# Nanobody edits against a transposase zinc finger

The starting design is a 120-residue nanobody (VHH) that rests mainly through CDR3 on its target, the zinc finger of an IS204/IS1001/IS1096/IS1165 transposase from Cohaesibacter. All structures here are computed, and every statement about binding comes from a prediction rather than a measurement.

Target sequence: MEKSEKWETVILGPRWQVRVRDFLPGIWLRLKCPCGHEAVVSTERMHAHHPPYMRLKEIEYKFRCRACGDNKEIMWSAVKLIS

Starting nanobody: QVQLQESGGGSVQAGGSLRLSCVASGSDFSNYTMDWYRQAPGKQRELVAGIKSNGTPIYGDFVKGRFTISRDNAKNTVYLQMDSLKPEDTAVYYCAASDDDDEIVLFYYWGHGTQVTVSS

Predicted starting complex, target first:
Amino acid sequence: MEKSEKWETVILGPRWQVRVRDFLPGIWLRLKCPCGHEAVVSTERMHAHHPPYMRLKEIEYKFRCRACGDNKEIMWSAVKLIS
Amino acid sequence: QVQLQESGGGSVQAGGSLRLSCVASGSDFSNYTMDWYRQAPGKQRELVAGIKSNGTPIYGDFVKGRFTISRDNAKNTVYLQMDSLKPEDTAVYYCAASDDDDEIVLFYYWGHGTQVTVSS
Repeated sequence: MEKSEKWETVILGPRWQVRVRDFLPGIWLRLKCPCGHEAVVSTERMHAHHPPYMRLKEIEYKFRCRACGDNKEIMWSAVKLIS
Repeated sequence: QVQLQESGGGSVQAGGSLRLSCVASGSDFSNYTMDWYRQAPGKQRELVAGIKSNGTPIYGDFVKGRFTISRDNAKNTVYLQMDSLKPEDTAVYYCAASDDDDEIVLFYYWGHGTQVTVSS
């Protein structure tokens, strides 16, 4: 199960400047809802639905937590697998 | 491209029932999460009900057992049975689909919406 994997936060640049293309292979998108639910999404999934030039700031409003149904407070970070 | 078409909306008196349908085209949705959202004027979209690819349903707190979601993967269709409708349920209801089968969804395909109006 993916929950046993360890993740390290990666800084890709100032948050307002980070783009979809900055998520290079091996970098994953971590999403956290204040309700406690989390997801780690592969770069392939990001790129399948969003152009590489798109800033995360422009698409973050589309993130939705199905547990509470609120997308306003979904926090994102970039992570990579340790080991 | 994925396209979603809602149907079944309309006007009904409080206490009445409606059944919404959403047909997906352009892809096989058997592995997709299918959700219903609603939006009343001046309010944000809120999750009404959802059903994962494995058939596991979720419901918004306000539903309180009044609505039932189901899916028919052979027809690429999701249904929302709405019973005991209240004026507060008046909204545009949107079908949403995602290839993300997790609790946090990165991207939805959205339908155009169907109006539900509940009179007191």

Numbering is sequential along each chain and follows no antibody scheme. In CDR3, Ile104 lies against target Leu31, Lys32, Glu38 and Cys65, while Glu103 and Val105 form backbone hydrogen bonds with target Arg66 and Arg64, respectively. Binder Asp99 and Asp100 reach a target helix bearing Arg45 and His49, and binder Asp35 in CDR1 forms a salt bridge with target Arg66. Each design is built on, and compared with, the best so far, called the template.

## 1. G50A

Predicted affinity falls with G50A. Binder Gly50, in CDR2, only grazes target Arg66, and with alanine there the complex has no reliable placement. Even a methyl group may crowd this spot. The starting design remains the template.

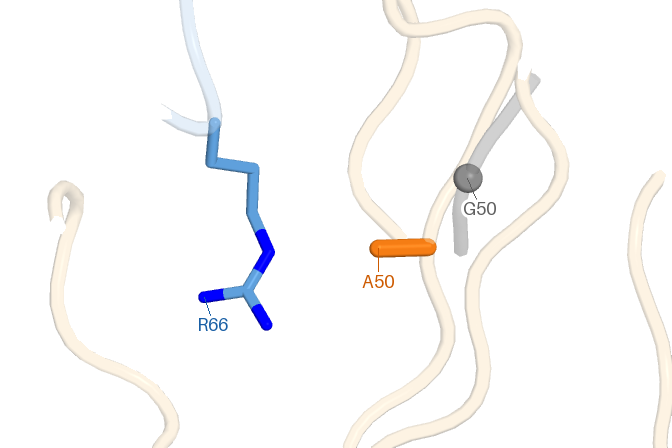
G50A beside target Arg66, with the old side chain in gray, the new one in orange and target residues in blue. Here and below, any dashes link polar atoms that lie close in one sampled model; the text counts only contacts that most of the models share.

## 2. I104P

I104P makes the modelled interaction stronger. Proline keeps the isoleucine's contacts with target Leu31, Lys32, Glu38 and Cys65 and adds His37 and Ile74. Binder Glu103 gains a backbone hydrogen bond to target Glu38, and binder Asp99 trades target His49 for a salt bridge with target Arg45. The rigid ring may hold CDR3 in a shape suited to this surface. This design becomes the template.

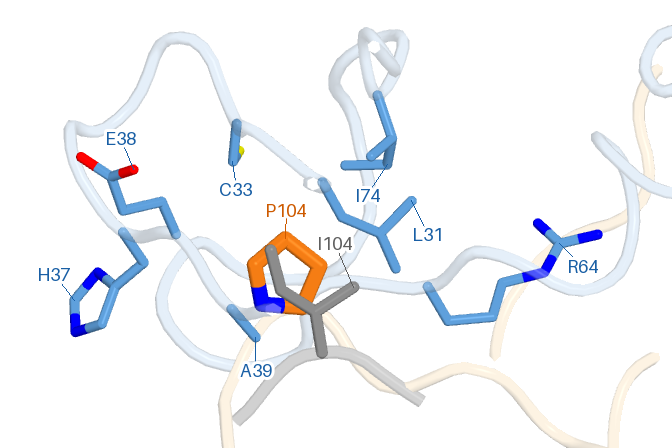
I104P with target Leu31, His37, Glu38 and Ile74.

## 3. D99Y+L106R

D99Y+L106R is a much poorer predicted binder. In the template, binder Asp99 pairs with target Arg45, and binder Leu106 rests against target Val41, Lys62 and Phe63. The edits remove an acid from an ion pair and put a charge on a largely nonpolar patch. Either could matter, but the pose is too uncertain to tell. Neither is kept.

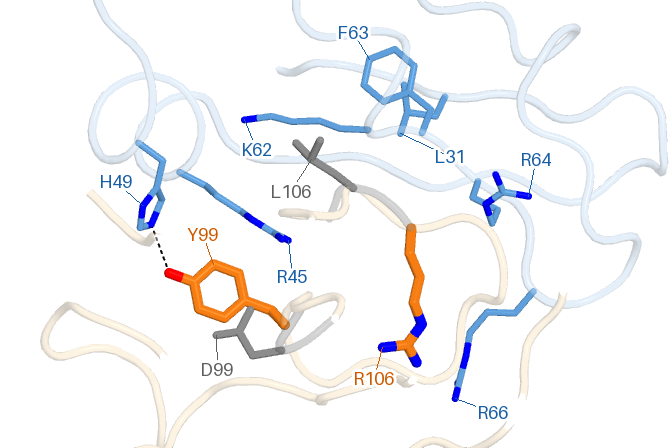
D99Y+L106R near target Arg45, Lys62 and Phe63.

## 4. F107I

With F107I, predicted affinity is far lower, and the template stays. Binder Phe107 lies along target Arg64 and makes a backbone hydrogen bond with target Lys62. The variant yields no dependable pose. In this arrangement of the loop, a flat ring may cover the arginine better than a branched side chain does.

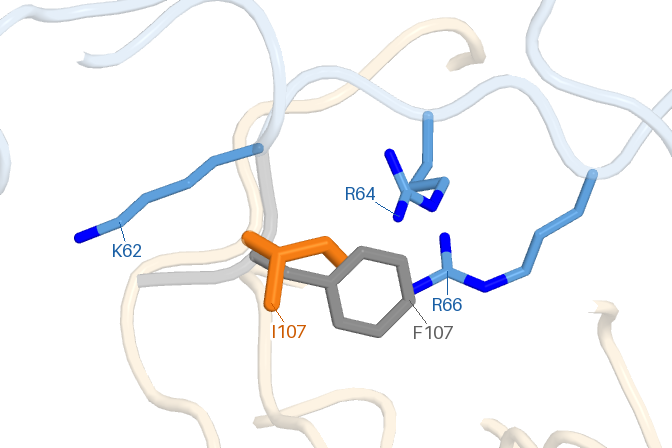
F107I with target Lys62, Arg64 and Arg66.

## 5. V105I+L106R+F107I

Predicted affinity rises with V105I+L106R+F107I. The pose shifts, and CDR3 slides by about one residue. Binder Ile105 fills the site Pro104 occupied, among target Leu31, Lys32, Cys33, His37, Glu38, Cys65 and Ile74. Binder Arg106 inherits Val105's backbone bond to target Arg64 and lies against target Arg66 despite their like charges. Binder Ile107 leaves target Lys62 and Arg64 for Phe63, a nonpolar partner previously met by Leu106.

L106R and F107I each appeared in a much poorer predicted binder, so the new alignment probably explains their tolerance here. All three edits enter the template, with no credit assignable to any one.

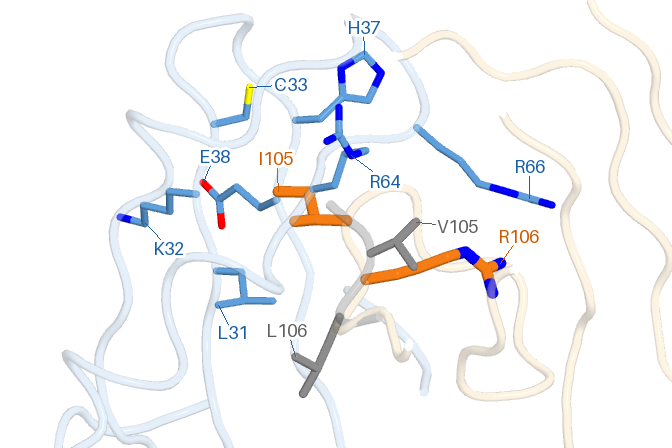
V105I and L106R with target Leu31, Cys33, His37, Arg64 and Arg66.

## 6. D35N+R106N

D35N+R106N scores far below the template and is set aside. Binder Asn35 makes no lasting contact where aspartate formed a salt bridge with target Arg66. Binder Asn106 keeps the backbone bond to target Arg64 but no longer touches Arg66. Both edits withdraw support from that arginine, which plausibly outweighs the relief of like-charge repulsion.

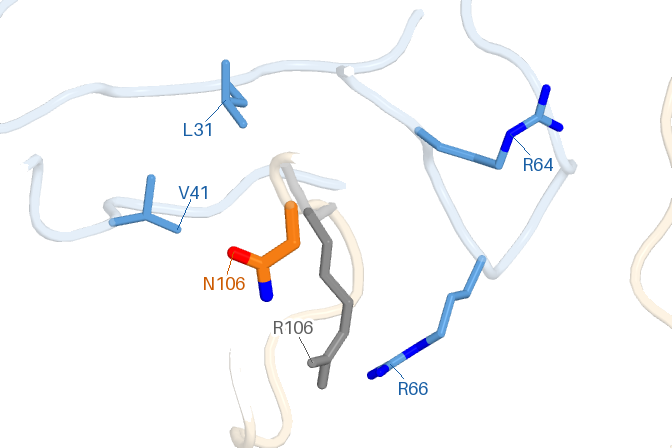
R106N with target Arg64 and Arg66.

## 7. N31K+G50D

The modelled interaction gets weaker with N31K+G50D. Binder Asp50 gains a salt bridge with target Arg66, but in CDR1, Lys31 loses the asparagine's backbone-mediated hydrogen bond to target Arg45, and binder Tyr32 moves from Arg45 to target His49. The cost could come from lysine near a basic surface or from crowding at binder position 50. The template is unchanged.

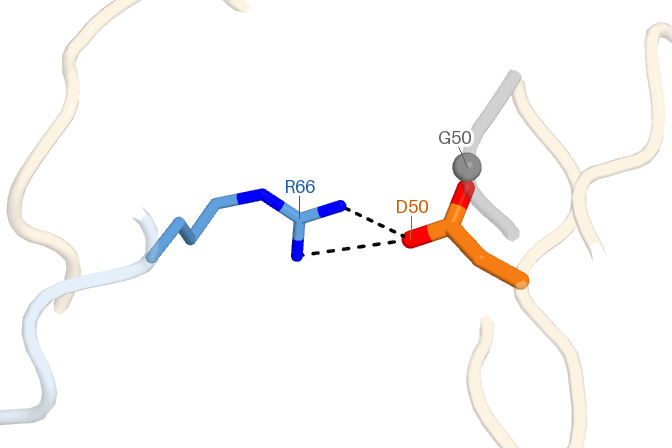
G50D beside target Arg66.

## 8. I58V+I105V+Y109S

For I58V+I105V+Y109S, predicted affinity drops sharply, and the edits are not retained. In the template, binder Ile58 in CDR2 brushes target Arg66, Ile105 fills the site around target Leu31 and Cys65, and Tyr109 covers target His49, His50 and Lys62. All three side chains shrink, and no trustworthy pose results. Underfilling the Ile105 site is a plausible cause, though not an isolated one.

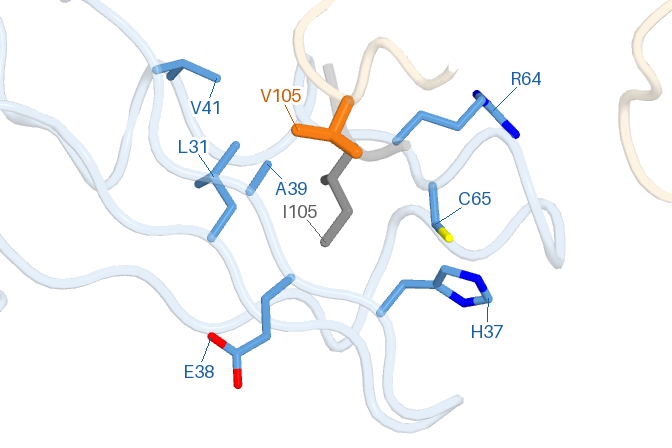
I105V, laid onto the earlier design's pose, with target Leu31, His37, Glu38 and Cys65.

## 9. D99Y

D99Y alone scores below the template, which is kept. Tyrosine still touches target Arg45 but cannot form the aspartate's salt bridge, and binder Asn31 and Tyr32 also lose contact with that arginine. A small acid appears to suit this basic helix better than a bulky neutral ring.

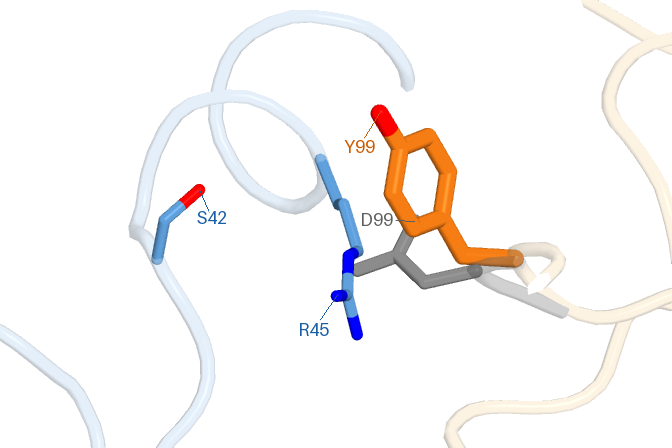
D99Y with target Ser42 and Arg45.

## 10. N31I+I105V+R106P

Predicted affinity is much lower for N31I+I105V+R106P, and the template holds. No convincing pose emerges, so the template's contacts are the only guide. Binder Asn31 bonds to target Arg45, binder Ile105 fills the site by target Leu31, and binder Arg106 pairs its backbone with target Arg64. Proline lacks an amide hydrogen and could disrupt that pairing, while valine again offers less bulk.

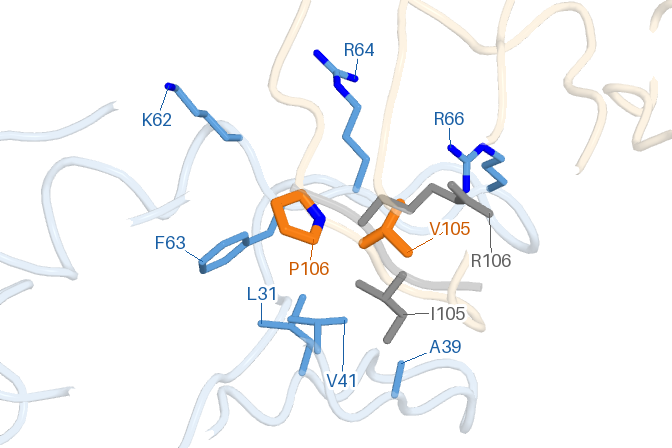
I105V and R106P with target Leu31, Phe63, Arg64 and Arg66.

## 11. E103A+P104D

E103A+P104D is a poorer predicted binder and goes no further. Binder Glu103 rests on target Ala39 and Val41, whereas alanine only skims Glu38 and Ala39. Binder Asp104 retains the proline's backbone bond to target Arg66 and its contact with His37, adding a hydrogen bond to His37 and a contact with Ala67. These gains may not repay the lost packing or loop rigidity.

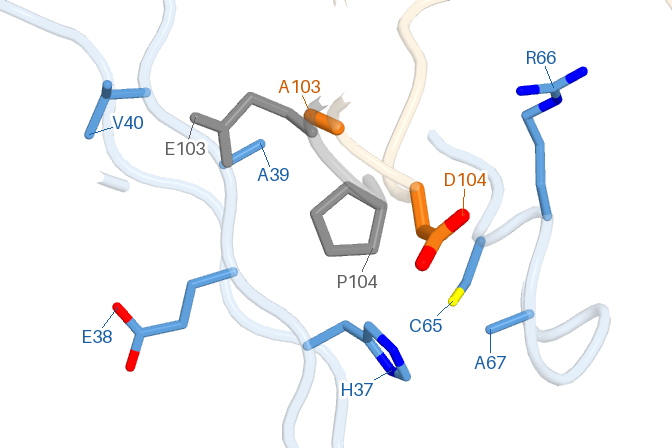
E103A+P104D with target His37, Ala39, Arg66 and Ala67.

## 12. P104A+Y109H

Predicted affinity is about level with P104A+Y109H, so the template stands. Binder Ala104 preserves the contact with target His37 and the backbone bond to Arg66, suggesting that proline is not essential in this pose. Binder His109 meets target His49, His50 and Lys62 more lightly than tyrosine did, while binder Tyr32 and Asp99 pick up His49.

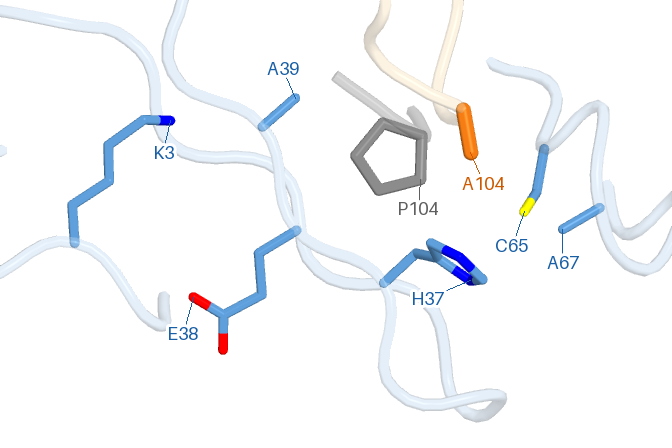
P104A with target His37, Glu38, Cys65 and Ala67.

## 13. I58D+Y109S

With I58D+Y109S, predicted affinity is higher. Binder Asp58 turns a glancing contact into a salt bridge with target Arg66, which binder Leu47 now also touches. Binder Ser109 gives up target His49 and His50 and just reaches Lys62, while binder Tyr32 and Asp99 engage His49. The added charge pairing is an attractive explanation, although the two edits are not separated. Both join the template.

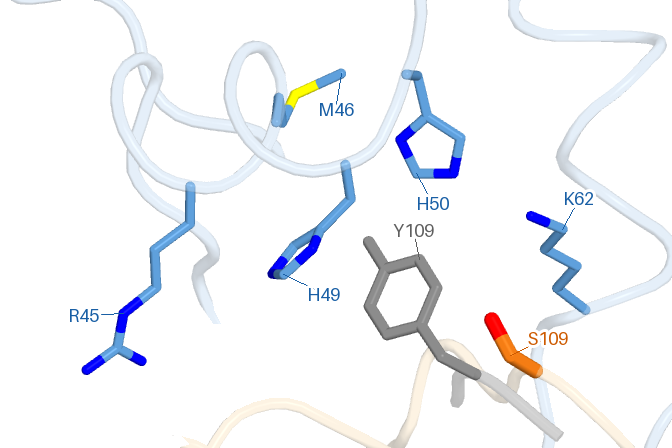
Y109S with target His49, His50 and Lys62.

## 14. Y32D+D58R

The modelled interaction becomes much weaker with Y32D+D58R. Binder Asp32 gains a salt bridge with target Arg45 but abandons the tyrosine's contact with target His49, which binder Asp99 also loses. At binder position 58, arginine replaces attraction to target Arg66 with a nearby like charge, a likely contributor to the decline. Neither edit is carried forward.

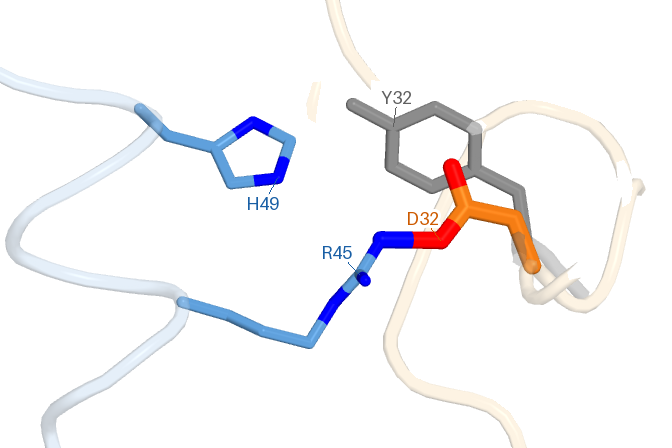
Y32D with target Arg45 and His49.

## 15. G50R

G50R lowers predicted affinity steeply, leaving the template as it is. Where glycine left room, the new arginine presses a positive charge against target Arg66, which loses its salt bridge with binder Asp58 and its contact with binder Leu47. Alanine, aspartate and arginine here all accompany weaker predictions, consistent with a need for space.

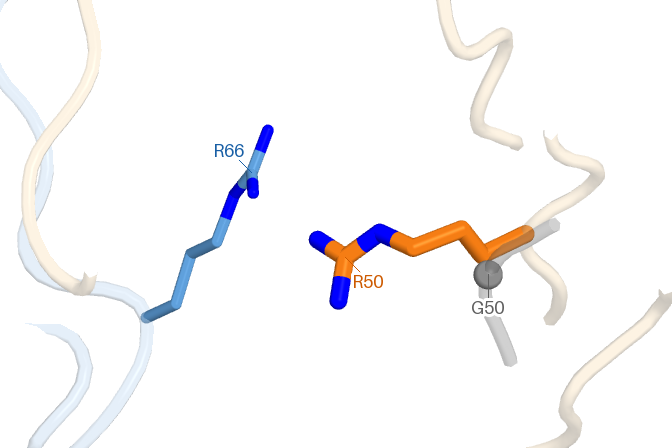
G50R beside target Arg66.

## 16. D100E+I107Y+S109D

D100E+I107Y+S109D scores well below the template, by a wide margin, and is dropped. Binder Glu100 converts a faint contact with target Arg45 into a salt bridge, and binder Asp109, replacing serine, pairs with target Arg45 and Lys62. Binder Tyr107 leaves target Leu31, keeps Lys62 and Phe63, and reaches Arg45, Met46 and His50. Binder Tyr32 and Asp99 lose target His49. With so many gains, the contacts do not readily explain the size of the fall.

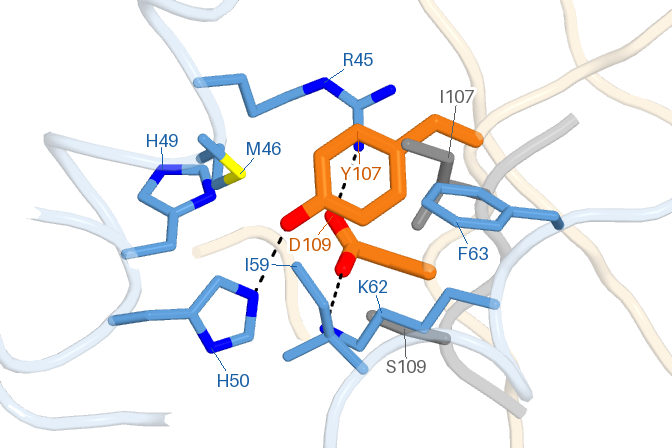
I107Y and S109D with target Arg45, Met46, His50, Lys62 and Phe63.

## 17. Y32L+D58Y+P104T

Predicted affinity falls a long way with Y32L+D58Y+P104T, and none of these edits is kept. They remove the binder's aromatic ring at target His49, an acid at target Arg66, and the proline against target His37 and Glu38. The resulting pose is unreliable, so their contributions cannot be distinguished.

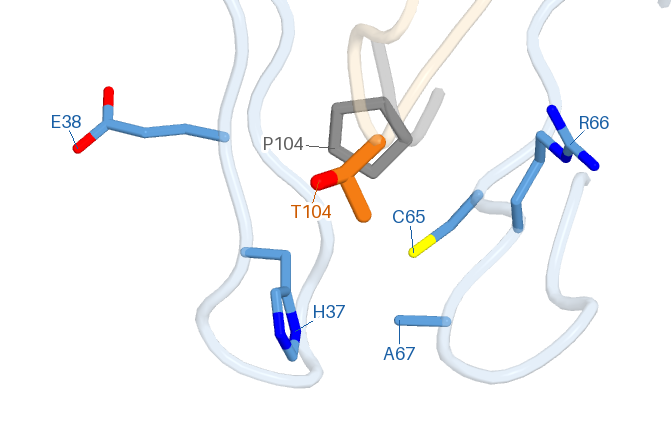
P104T with target His37, Glu38 and Arg66.

## The final design and what the target favors

Design 13 is the best overall. It carries I58D+I104P+V105I+L106R+F107I+Y109S, has a confidently modelled interface, and is a far better predicted binder than the starting design.

Final nanobody: QVQLQESGGGSVQAGGSLRLSCVASGSDFSNYTMDWYRQAPGKQRELVAGIKSNGTPDYGDFVKGRFTISRDNAKNTVYLQMDSLKPEDTAVYYCAASDDDDEPIRIYSWGHGTQVTVSS

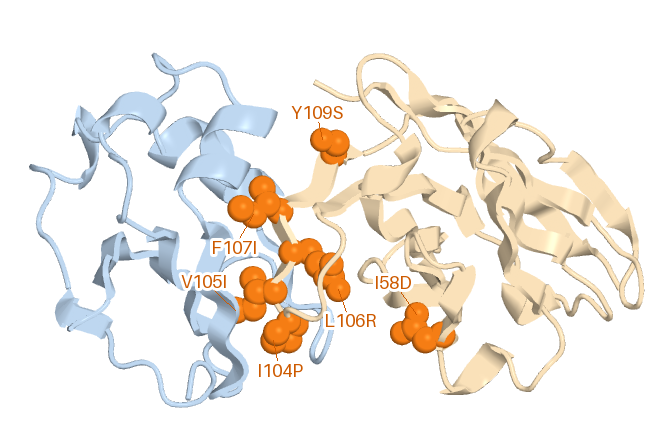
The whole final complex, with the target in pale blue, the binder in pale orange and side chains that differ from the start as orange spheres.

The predictions favor a CDR3 that runs along the target's backbone, with binder positions 104, 106 and 108 hydrogen-bonded to target Arg66, Arg64 and Lys62. Between them, isoleucine at 105 fills the site around target Leu31, Cys65 and Ile74, and isoleucine at 107 meets Leu31 and Phe63. Position 104 accommodates proline, and apparently alanine.

Target Arg66 is best served by binder acids at 35 and 58, with Leu47 and Arg106 alongside and glycine leaving room at 50. Target Arg64 is covered by the aromatic binder residues Tyr37, Tyr108 and Trp110. At the helix bearing target Arg45 and His49, the predictions prefer binder Asp99, accompanied by Tyr32.

The changes to avoid are a side chain at binder position 50 and tyrosine at 99. On evidence from combined edits only, the predictions also disfavor valine at 105 in the final pose, proline at 106, and removing the acids at 35 or 58. An extra salt bridge does not by itself raise predicted affinity, and an edit's effect can depend on how CDR3 aligns with the target.